Interviewer: The target is the Pvc16 N-terminal domain-containing protein from Sorangium cellulosum, and the sequence used, possibly one domain of it, is: MADAHAIFETSRALQRLLQEELSVLPISASQIRVESLDLLPDPVPPPRITIFLFNLQENPYLMNQPPVTRARPAGQAEIVQPPLAIDLDYMICAWAATADEEQQLLGDVLRVLNDAPTIAAPQLGPAWERGEAVELALVNLPIEEQVRLWSAFGFKRFKLALYYRARSVPIASRRATREPLVRERRVAVEVK
The starting binder, a 64-residue minibinder, is: SRREEAIRLTREAARQEDLEELVRIVERVVREGGGSEDAKRLVAALVNVFVKALEDAEEARRRS

Predicted structure:
Amino acid sequence: MADAHAIFETSRALQRLLQEELSVLPISASQIRVESLDLLPDPVPPPRITIFLFNLQENPYLMNQPPVTRARPAGQAEIVQPPLAIDLDYMICAWAATADEEQQLLGDVLRVLNDAPTIAAPQLGPAWERGEAVELALVNLPIEEQVRLWSAFGFKRFKLALYYRARSVPIASRRATREPLVRERRVAVEVK
Amino acid sequence: SRREEAIRLTREAARQEDLEELVRIVERVVREGGGSEDAKRLVAALVNVFVKALEDAEEARRRS
């Protein structure tokens, strides 16, 4: 959880994912912003898409993945433990001149994100290993939790939003060990 | 307050484009908050602030 690199890179990647879809989203790239709700102007100048990270949850279920064994030059094997993972919860809001326009813009965002259910390592940054990805899932947040969230940030009224979970954001783990090869290779047979 | 100071330091880190300073600020928050929900919410807020401030600084440079 303390590794802000991965959290930062995930937030930027989500922003860029939407910014790359301007043929679908009738909005300019500069109007798609990561924001904190308590720092938004009142009123928010339309049009805008705001991406608000509001929760982090540690999820150790990746600990059930087997360690990966890689052959190394010089007759060694590297045993790499899987990273601890966190889930990031995002609220995505649309701000437009009318409620109908806001709903249409949210619908466009939903279509974009539905077509891109994962963010792959090249889009996240050079520190991400090949094969790492962030999975995006729509979350059905209970309405009373939505109201509490909006109230906690000082808004007078509940606003319709999309809630997405970015899963499998790695917390850096450096528990790699190196051991001599046992004179044979164990190539990817232990994949689960 | 400690929250207000963390936000201020985070904005300064973003103006300097210093992601490593963001990491240090977040580590301090986690250490002091002991994994509490308040600490997690503050971490989320700090990352949001950093990204916003970084973009604001980039825009300001383009106008100059």
Structures and outcomes here are all computed, not measured: they are likely, but nobody has verified them.

Interviewer: The first trial concerns the binder's Val51, in its third helix, which lies against the target's Phe8, Arg12 and Val34. So if I introduce Val51 to Ile, does predicted binding go down?

Designer: No, it is predicted to go up, by a plain margin, so Ile51 enters the reference. It touches the same three target residues as Val51 did. The likely reason is size: Ile carries one more carbon, which gives it more greasy surface to bury there.

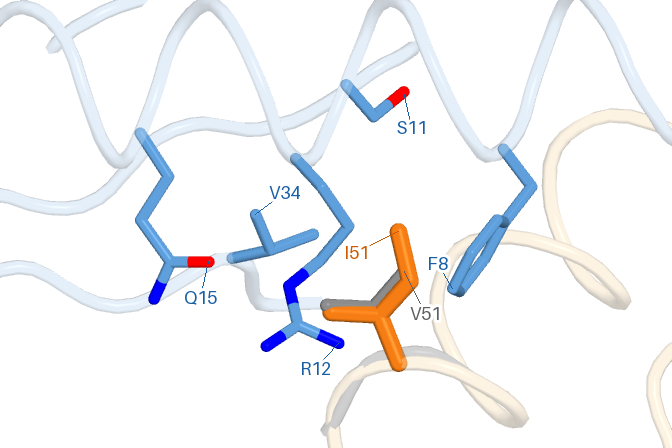
Val51 to Ile in close-up, old side chain gray and new one orange, with the target's Phe8, Ser11, Arg12, Gln15 and Val34 in blue. Dashes in these pictures mark polar contacts in a single prediction; the description keeps to bonds found in a majority of the models.

Interviewer: Next is the binder's Ala44, also in helix 3, a small residue resting against the target's Leu53. Would Ala44 to Tyr likely compromise the hold of the binder on the target?

Designer: Yes, likely compromising it badly; the predicted loss is large, and the reference keeps Ala44. The model no longer settles on a reliable arrangement of the two chains, so there are no new contacts to read. My inference is that a bulky ring doesn't fit where a single methyl group sat close to the target.

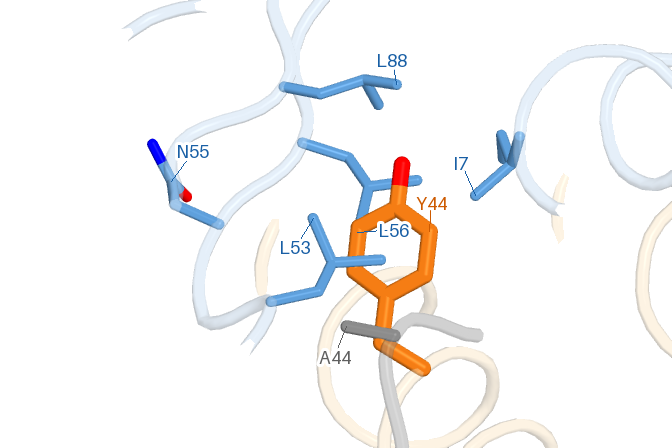
Ala44 to Tyr, laid onto the earlier design's pose, with the target's Ile7, Leu53, Asn55, Leu56 and Leu88.

Interviewer: This trial pairs two mutations, Val23 to Ala and Lys52 to Ser. Val23, in helix 2, leans on the target's His5. Lys52, in helix 3, forms a salt bridge with the target's Glu35 but also sits near its Arg33, a like charge. Would the double variant bind the target better or worse than the reference?

Designer: Better than the reference, according to the prediction, and plainly so; both mutations carry forward. Ser52 now hydrogen-bonds to Arg33 and Glu35 through its side chain, and to Arg33 through its own backbone as well. Ala23 only grazes Ala4 and His5. Removing a positive charge from beside Arg33 probably helps, though this trial can't separate the two changes.

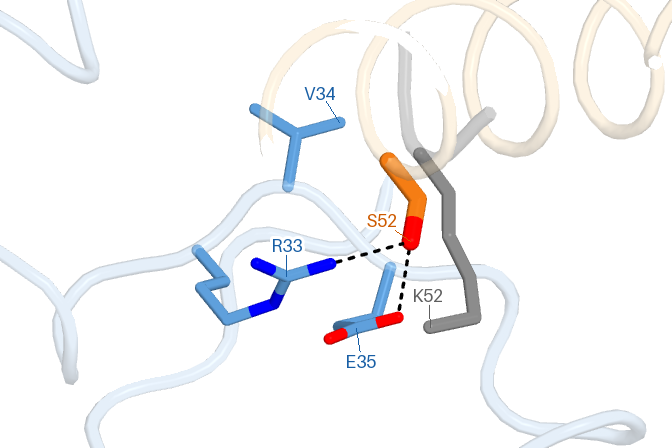
Lys52 to Ser, with the target's Arg33, Val34 and Glu35.

Interviewer: Now Ala45 to Leu together with Asp56 to Gln, both in helix 3. Ala45 makes slight contact with the target's Ser36, while Asp56 forms a salt bridge with its Arg33. Relative to the reference, would the pair be expected to raise or lower binding?

Designer: Lower it, most likely, and by a lot; the reference stands. Again the model finds no dependable placement, so the new contacts are unknown. Gln has no charge with which to pair with Arg33, which may contribute, but the larger Leu45 could equally be at fault.

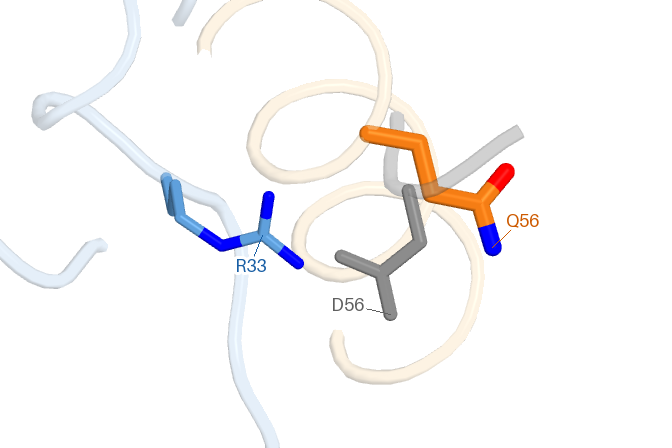
Asp56 to Gln, laid onto the earlier design's pose, with the target's Arg33.

Interviewer: Ala44 to Tyr returns, this time with Glu55 to Tyr. In the reference, Ala44 touches the target's Leu53 and Glu55 hydrogen-bonds to its Gln15. So if I introduce both, does predicted binding go down?

Designer: Yes, it drops sharply in the prediction, and the reference is unchanged. The new contacts look plentiful: Tyr44 reaches Phe54, Asn55 and Leu56, with hydrogen bonds to Asn55 and to the backbone of Leu56, and Tyr55 lies on Gln15 and Arg33 and bonds to Gln19. Those contacts don't explain the loss. Since Ala44 to Tyr alone also fell far, it probably accounts for much of it.

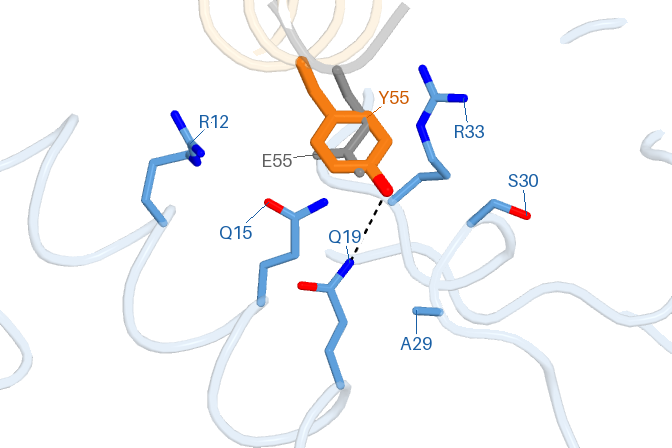
Glu55 to Tyr, with the target's Arg12, Gln15, Gln19, Ala29, Ser30 and Arg33.

Interviewer: Two more together: Leu22 to Phe in helix 2, where Leu22 sits on the target's Ala4, and Glu55 to Asp in helix 3, where Glu55 hydrogen-bonds to Gln15. Would they likely compromise the binder's hold on the target?

Designer: Unlikely; the predicted hold stays about the same, so neither is adopted. Asp55 keeps the bond to Gln15 and adds a salt bridge with the target's Arg12. Phe22 makes only light contact with Ala4 and Phe8. A gain at one site may be offsetting a loss at the other, but the trial can't show that.

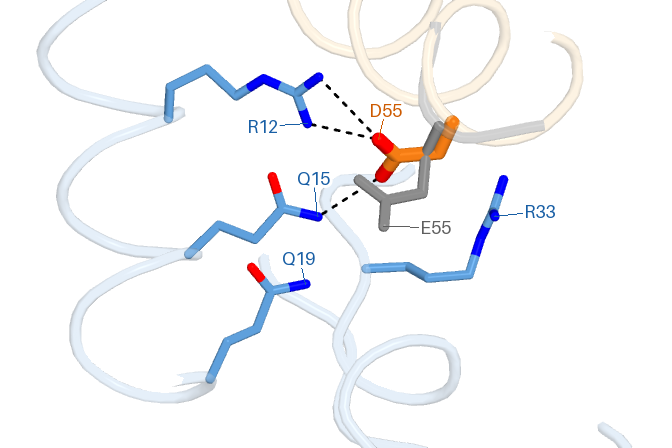
Glu55 to Asp, with the target's Arg12, Gln15, Gln19 and Arg33.

Interviewer: Glu55 to Asp appears again, now beside Ile51 to Glu. Ile51 is the residue nestled against the target's Phe8, Arg12 and Val34, and Glu55 still bonds to Gln15. Would this variant bind the target better or worse than the reference?

Designer: Far worse than the reference, by prediction, so Ile51 and Glu55 stay. No trustworthy pose emerges. Glu55 to Asp did no visible harm in the previous trial, so suspicion falls on Glu51, probably because it puts a charge against the greasy Phe8 and Val34.

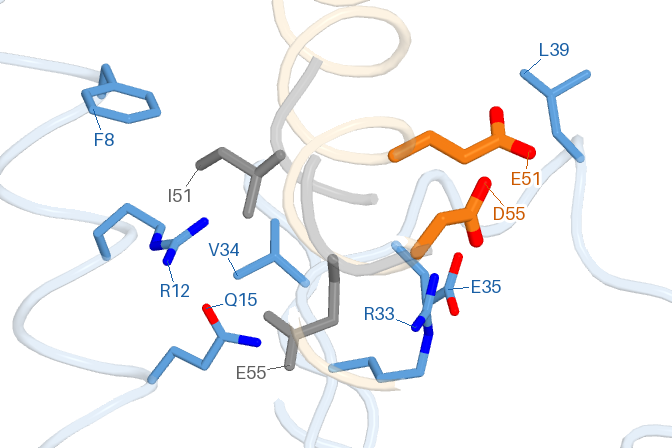
Ile51 to Glu and Glu55 to Asp, laid onto the earlier design's pose, with the target's Phe8, Arg12, Gln15, Arg33, Val34, Glu35 and Leu39.

Interviewer: A single change next, Val49 to Ser in helix 3. Val49 has only faint contact with the target's Ser36 and Leu39. Relative to the reference, would it be expected to raise or lower binding?

Designer: Neither; it would likely leave binding unchanged, and the reference keeps Val49. Ser49 gains a hydrogen bond to Ser36, but nearby Ser52 loses its backbone bond to Arg33 and its bond to Glu35. That exchange of polar contacts may be why nothing is gained overall.

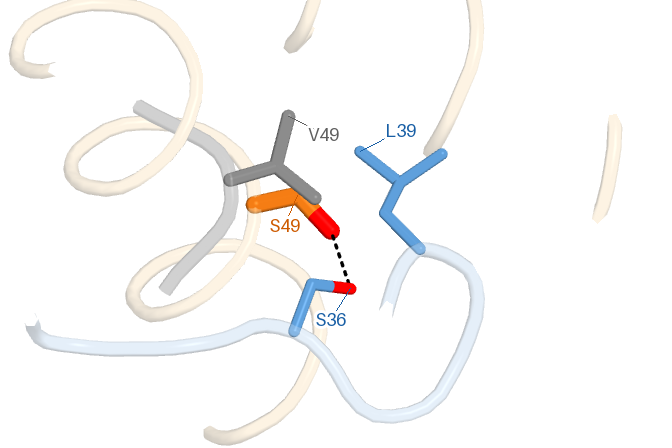
Val49 to Ser, with the target's Ser36 and Leu39.

Interviewer: This trial puts two original residues back: Ala23 to Val and Ile51 to Val. Ala23 lightly touches the target's Ala4 and His5, and Ile51 covers Phe8, Arg12 and Val34. So if I introduce both, does predicted binding go down?

Designer: No, it holds steady in the prediction, and the reference keeps Ala23 and Ile51. Val23 sits more firmly on Ala4 and His5, and Val51 meets the same three residues as Ile51. Both side chains remain greasy, which probably explains the small effect. It also suggests that Ile51's earlier advantage is modest or depends on its surroundings.

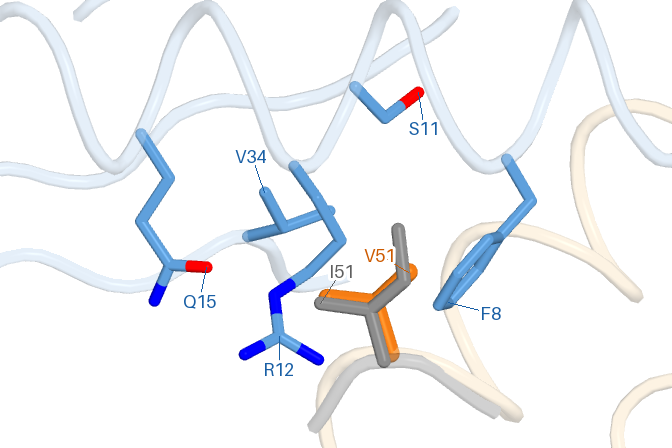
Ile51 to Val, with the target's Phe8, Ser11, Arg12, Gln15 and Val34.

Interviewer: Arg3 to Tyr in helix 1 comes with Asn48 to Ile in helix 3. Arg3 forms a salt bridge with the target's Asp38. Asn48 touches Glu35, Ser36 and Leu53, and its side chain hydrogen-bonds to Leu53's backbone. Would the pair likely compromise the hold on the target?

Designer: Yes, likely compromising it, by a plain margin; the reference stands. Tyr3 finds no lasting partner on the target. Ile48 covers the same three residues but can't make the hydrogen bond. Losing those two polar links is the probable reason, with no way to divide the blame.

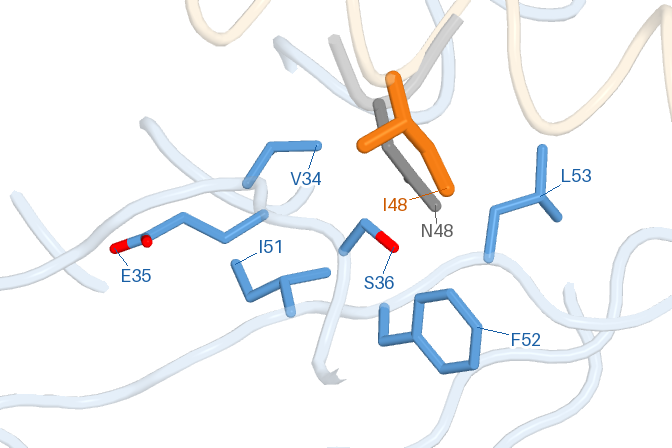
Asn48 to Ile, with the target's Val34, Glu35, Ser36, Ile51, Phe52 and Leu53.

Interviewer: Here the binder's own Asp38 becomes Glu, and Glu55 becomes Asp. The binder's Asp38, in helix 3, has no stable contact with the target; Glu55 bonds to Gln15. Would this variant bind the target better or worse than the reference?

Designer: Better than the reference, the model predicts, and plainly; both mutations carry forward. Asp55 again keeps Gln15 and adds the salt bridge with Arg12, while Glu38 still touches nothing steadily. The added charge pairing is a plausible reason. Even so, Asp55 brought no net gain beside Phe22, so the credit remains shared.

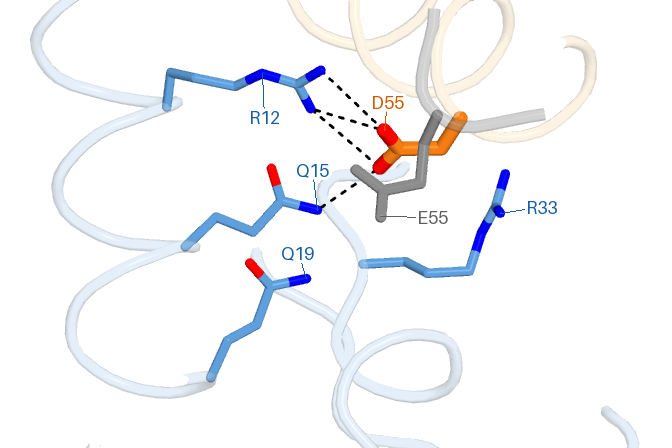
Glu55 to Asp, with the target's Arg12, Gln15, Gln19 and Arg33.

Interviewer: Val30 to Tyr, at the end of helix 2, is combined with Glu59 to Arg in helix 3. Val30 brushes the target's Met1, and Glu59 brushes its Ser30. Relative to the reference, would they be expected to raise or lower binding?

Designer: Neither; predicted binding would likely stay about where it is, and the reference doesn't change. Tyr30 rests more fully on Met1, whereas Arg59 has no steady contact. Both old residues touched the target only lightly, so there was probably little to lose.

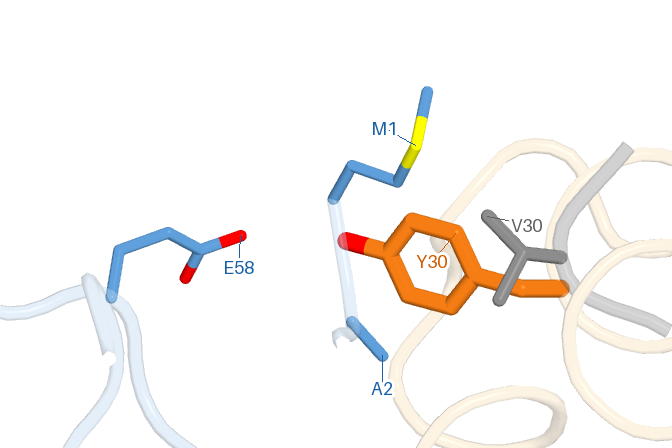
Val30 to Tyr, with the target's Met1, Ala2 and Glu58.

Interviewer: Now Asn48 to His and Asp55 to Ile. Asn48 contacts the target's Val34, Glu35, Ser36 and Leu53 and bonds to Leu53's backbone. Asp55 pairs with Arg12 and bonds to Gln15. So if I introduce both, does predicted binding go down?

Designer: Yes, it drops a long way in the prediction, and the reference stays. His48 keeps every one of those contacts and adds Phe52. Ile55 lies against Gln15, Ser30 and Arg33, but it has no charge to offer Arg12. That is the likelier weakness, though the two changes weren't separated.

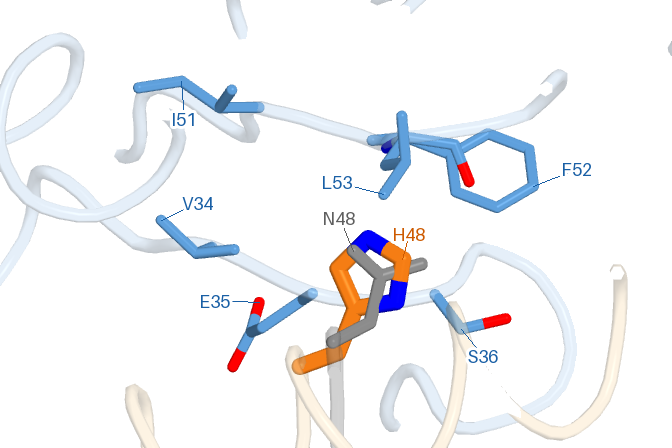
Asn48 to His, with the target's Val34, Glu35, Ser36, Ile51, Phe52 and Leu53.

Interviewer: Glu20 to Asp in helix 2 is joined by Asp56 to Arg in helix 3. Glu20 hydrogen-bonds to the target's His5, and Asp56 forms the salt bridge with Arg33. Would they likely compromise the binder's hold?

Designer: Yes, likely compromising it severely, so the reference keeps both acids. The model offers no reliable complex. Arg56 would put a positive charge where a negative one met Arg33, and that repulsion is a reasonable suspect. The shorter Asp20 may also matter.

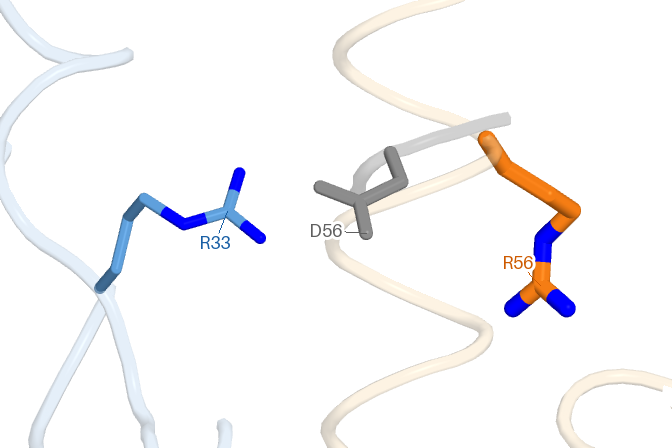
Asp56 to Arg, laid onto the earlier design's pose, with the target's Arg33.

Interviewer: Leu19 to Met in helix 2 and Val43 to Asp in helix 3 are next. Leu19 sits on the target's His5 and Phe8, and Val43 on its Leu56. Would this variant bind the target better or worse than the reference?

Designer: Far worse than the reference, in the prediction, which leaves the reference as it was. Met19 still covers His5 and Phe8. Asp43 hardly meets Leu56, and the binder's Lys40 loses its contact there too. A charged side chain facing a greasy Leu is the probable problem, though the trial doesn't isolate it.

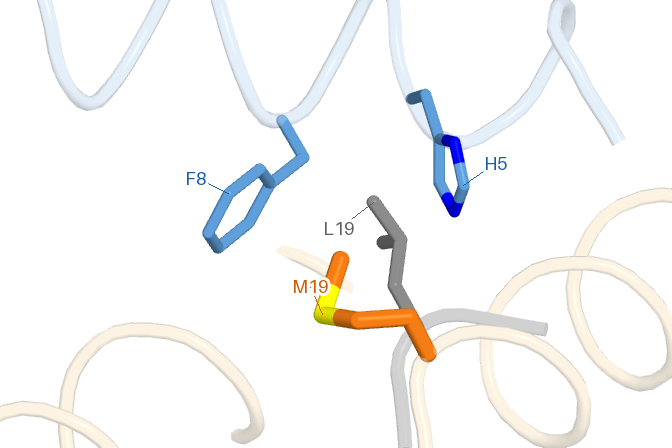
Leu19 to Met, with the target's His5 and Phe8.

Interviewer: Arg3 changes again, this time to Asn, alongside Ile51 to Tyr. Arg3 holds the target's Asp38, and Ile51 now touches Phe8, Ser11, Arg12 and Val34. Relative to the reference, would the pair be expected to raise or lower binding?

Designer: Lower it, most likely, by a plain margin; the reference holds. Tyr51 keeps all four contacts and gains a hydrogen bond to Phe8's backbone. Asn3, however, has no steady contact, and being uncharged it can't replace the salt bridge. That may be the cause, but neighbouring contacts also shift around Tyr51.

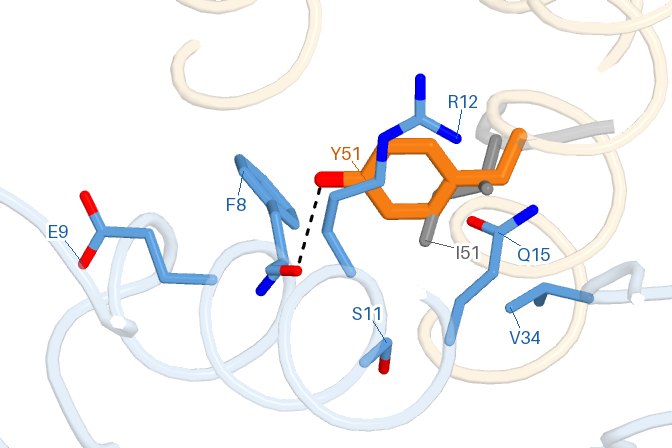
Ile51 to Tyr, with the target's Phe8, Glu9, Ser11, Arg12, Gln15 and Val34.

Interviewer: Leu19 to Tyr is paired with Asn48 to Val. Leu19 covers the target's His5 and Phe8; Asn48 touches Val34, Glu35, Ser36 and Leu53 and bonds to Leu53's backbone. So if I introduce both, does predicted binding go down?

Designer: Yes, it is predicted to drop plainly, and the reference remains. Tyr19 keeps Phe8 but loses His5. Val48 touches the same four residues without the hydrogen bond, since its side chain is nonpolar. That missing bond is a likely contributor, not a proven one.

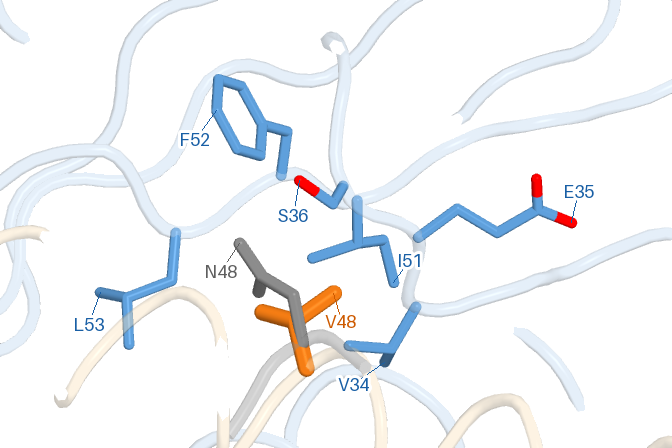
Asn48 to Val, with the target's Val34, Glu35, Ser36, Ile51, Phe52 and Leu53.

Interviewer: Arg41 to Lys and Phe50 to Leu, both in helix 3. Arg41 has slight contact with the target's Phe54, and Phe50 sits against its Phe8. Would they likely compromise the hold on the target?

Designer: Yes, likely compromising it heavily; the reference keeps Arg41 and Phe50. Leu50 still reaches Phe8, but Lys41 has no steady contact. Leu lacks the aromatic ring that Phe50 set against Phe8, which may explain part of the loss.

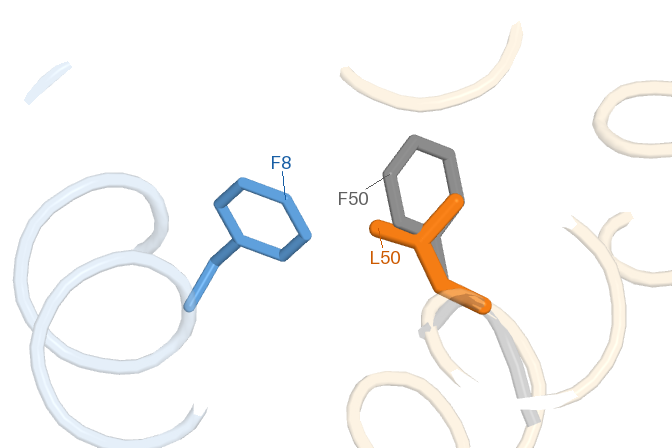
Phe50 to Leu, with the target's Phe8.

Interviewer: Which design comes out best overall?

Designer: The one carrying Val23 to Ala, Asp38 to Glu, Val51 to Ile, Lys52 to Ser and Glu55 to Asp. It is predicted to bind far better than the start. Its sequence is: SRREEAIRLTREAARQEDLEELARIVERVVREGGGSEEAKRLVAALVNVFISALDDAEEARRRS

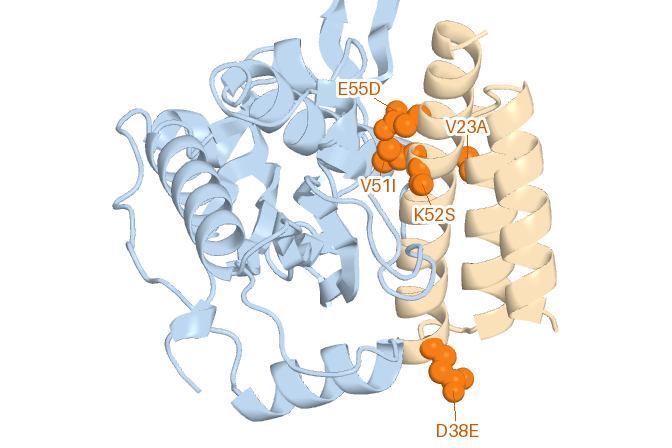
The whole final complex, target pale blue and binder pale orange, with the side chains that differ from the start as orange spheres.

Interviewer: So what does this target want from a binder?

Designer: The predictions favor a greasy core on helix 3 with polar anchors around it. Position 51 wants a greasy side chain: Ile or Val serves against Phe8 and Val34, and Glu looks very costly. Position 44 should stay small, as Tyr failed there both alone and in company. Keep Phe50 and Leu19 over Phe8, and Val43 against Leu56, although their replacements were only tested in pairs.

Around that core, the target's Arg12 and Arg33 favor acids. Asp55 and Asp56 suit them, and every uncharged or positive replacement there came in a losing pair. Ser52 fits between Arg33 and Glu35, where a positive charge seems less welcome. Asn48 is best kept for its bond to Leu53's backbone, though His48 kept that bond and its pair still lost. Arg3 is worth keeping to pair with the target's Asp38.

Positions 22, 30, 49 and 59 look more forgiving, so they offer room for change but little expected gain. Above all, avoid bulk at 44 and charge at 51, and don't judge a design by its number of contacts: Tyr44 made many and was still predicted to bind far worse.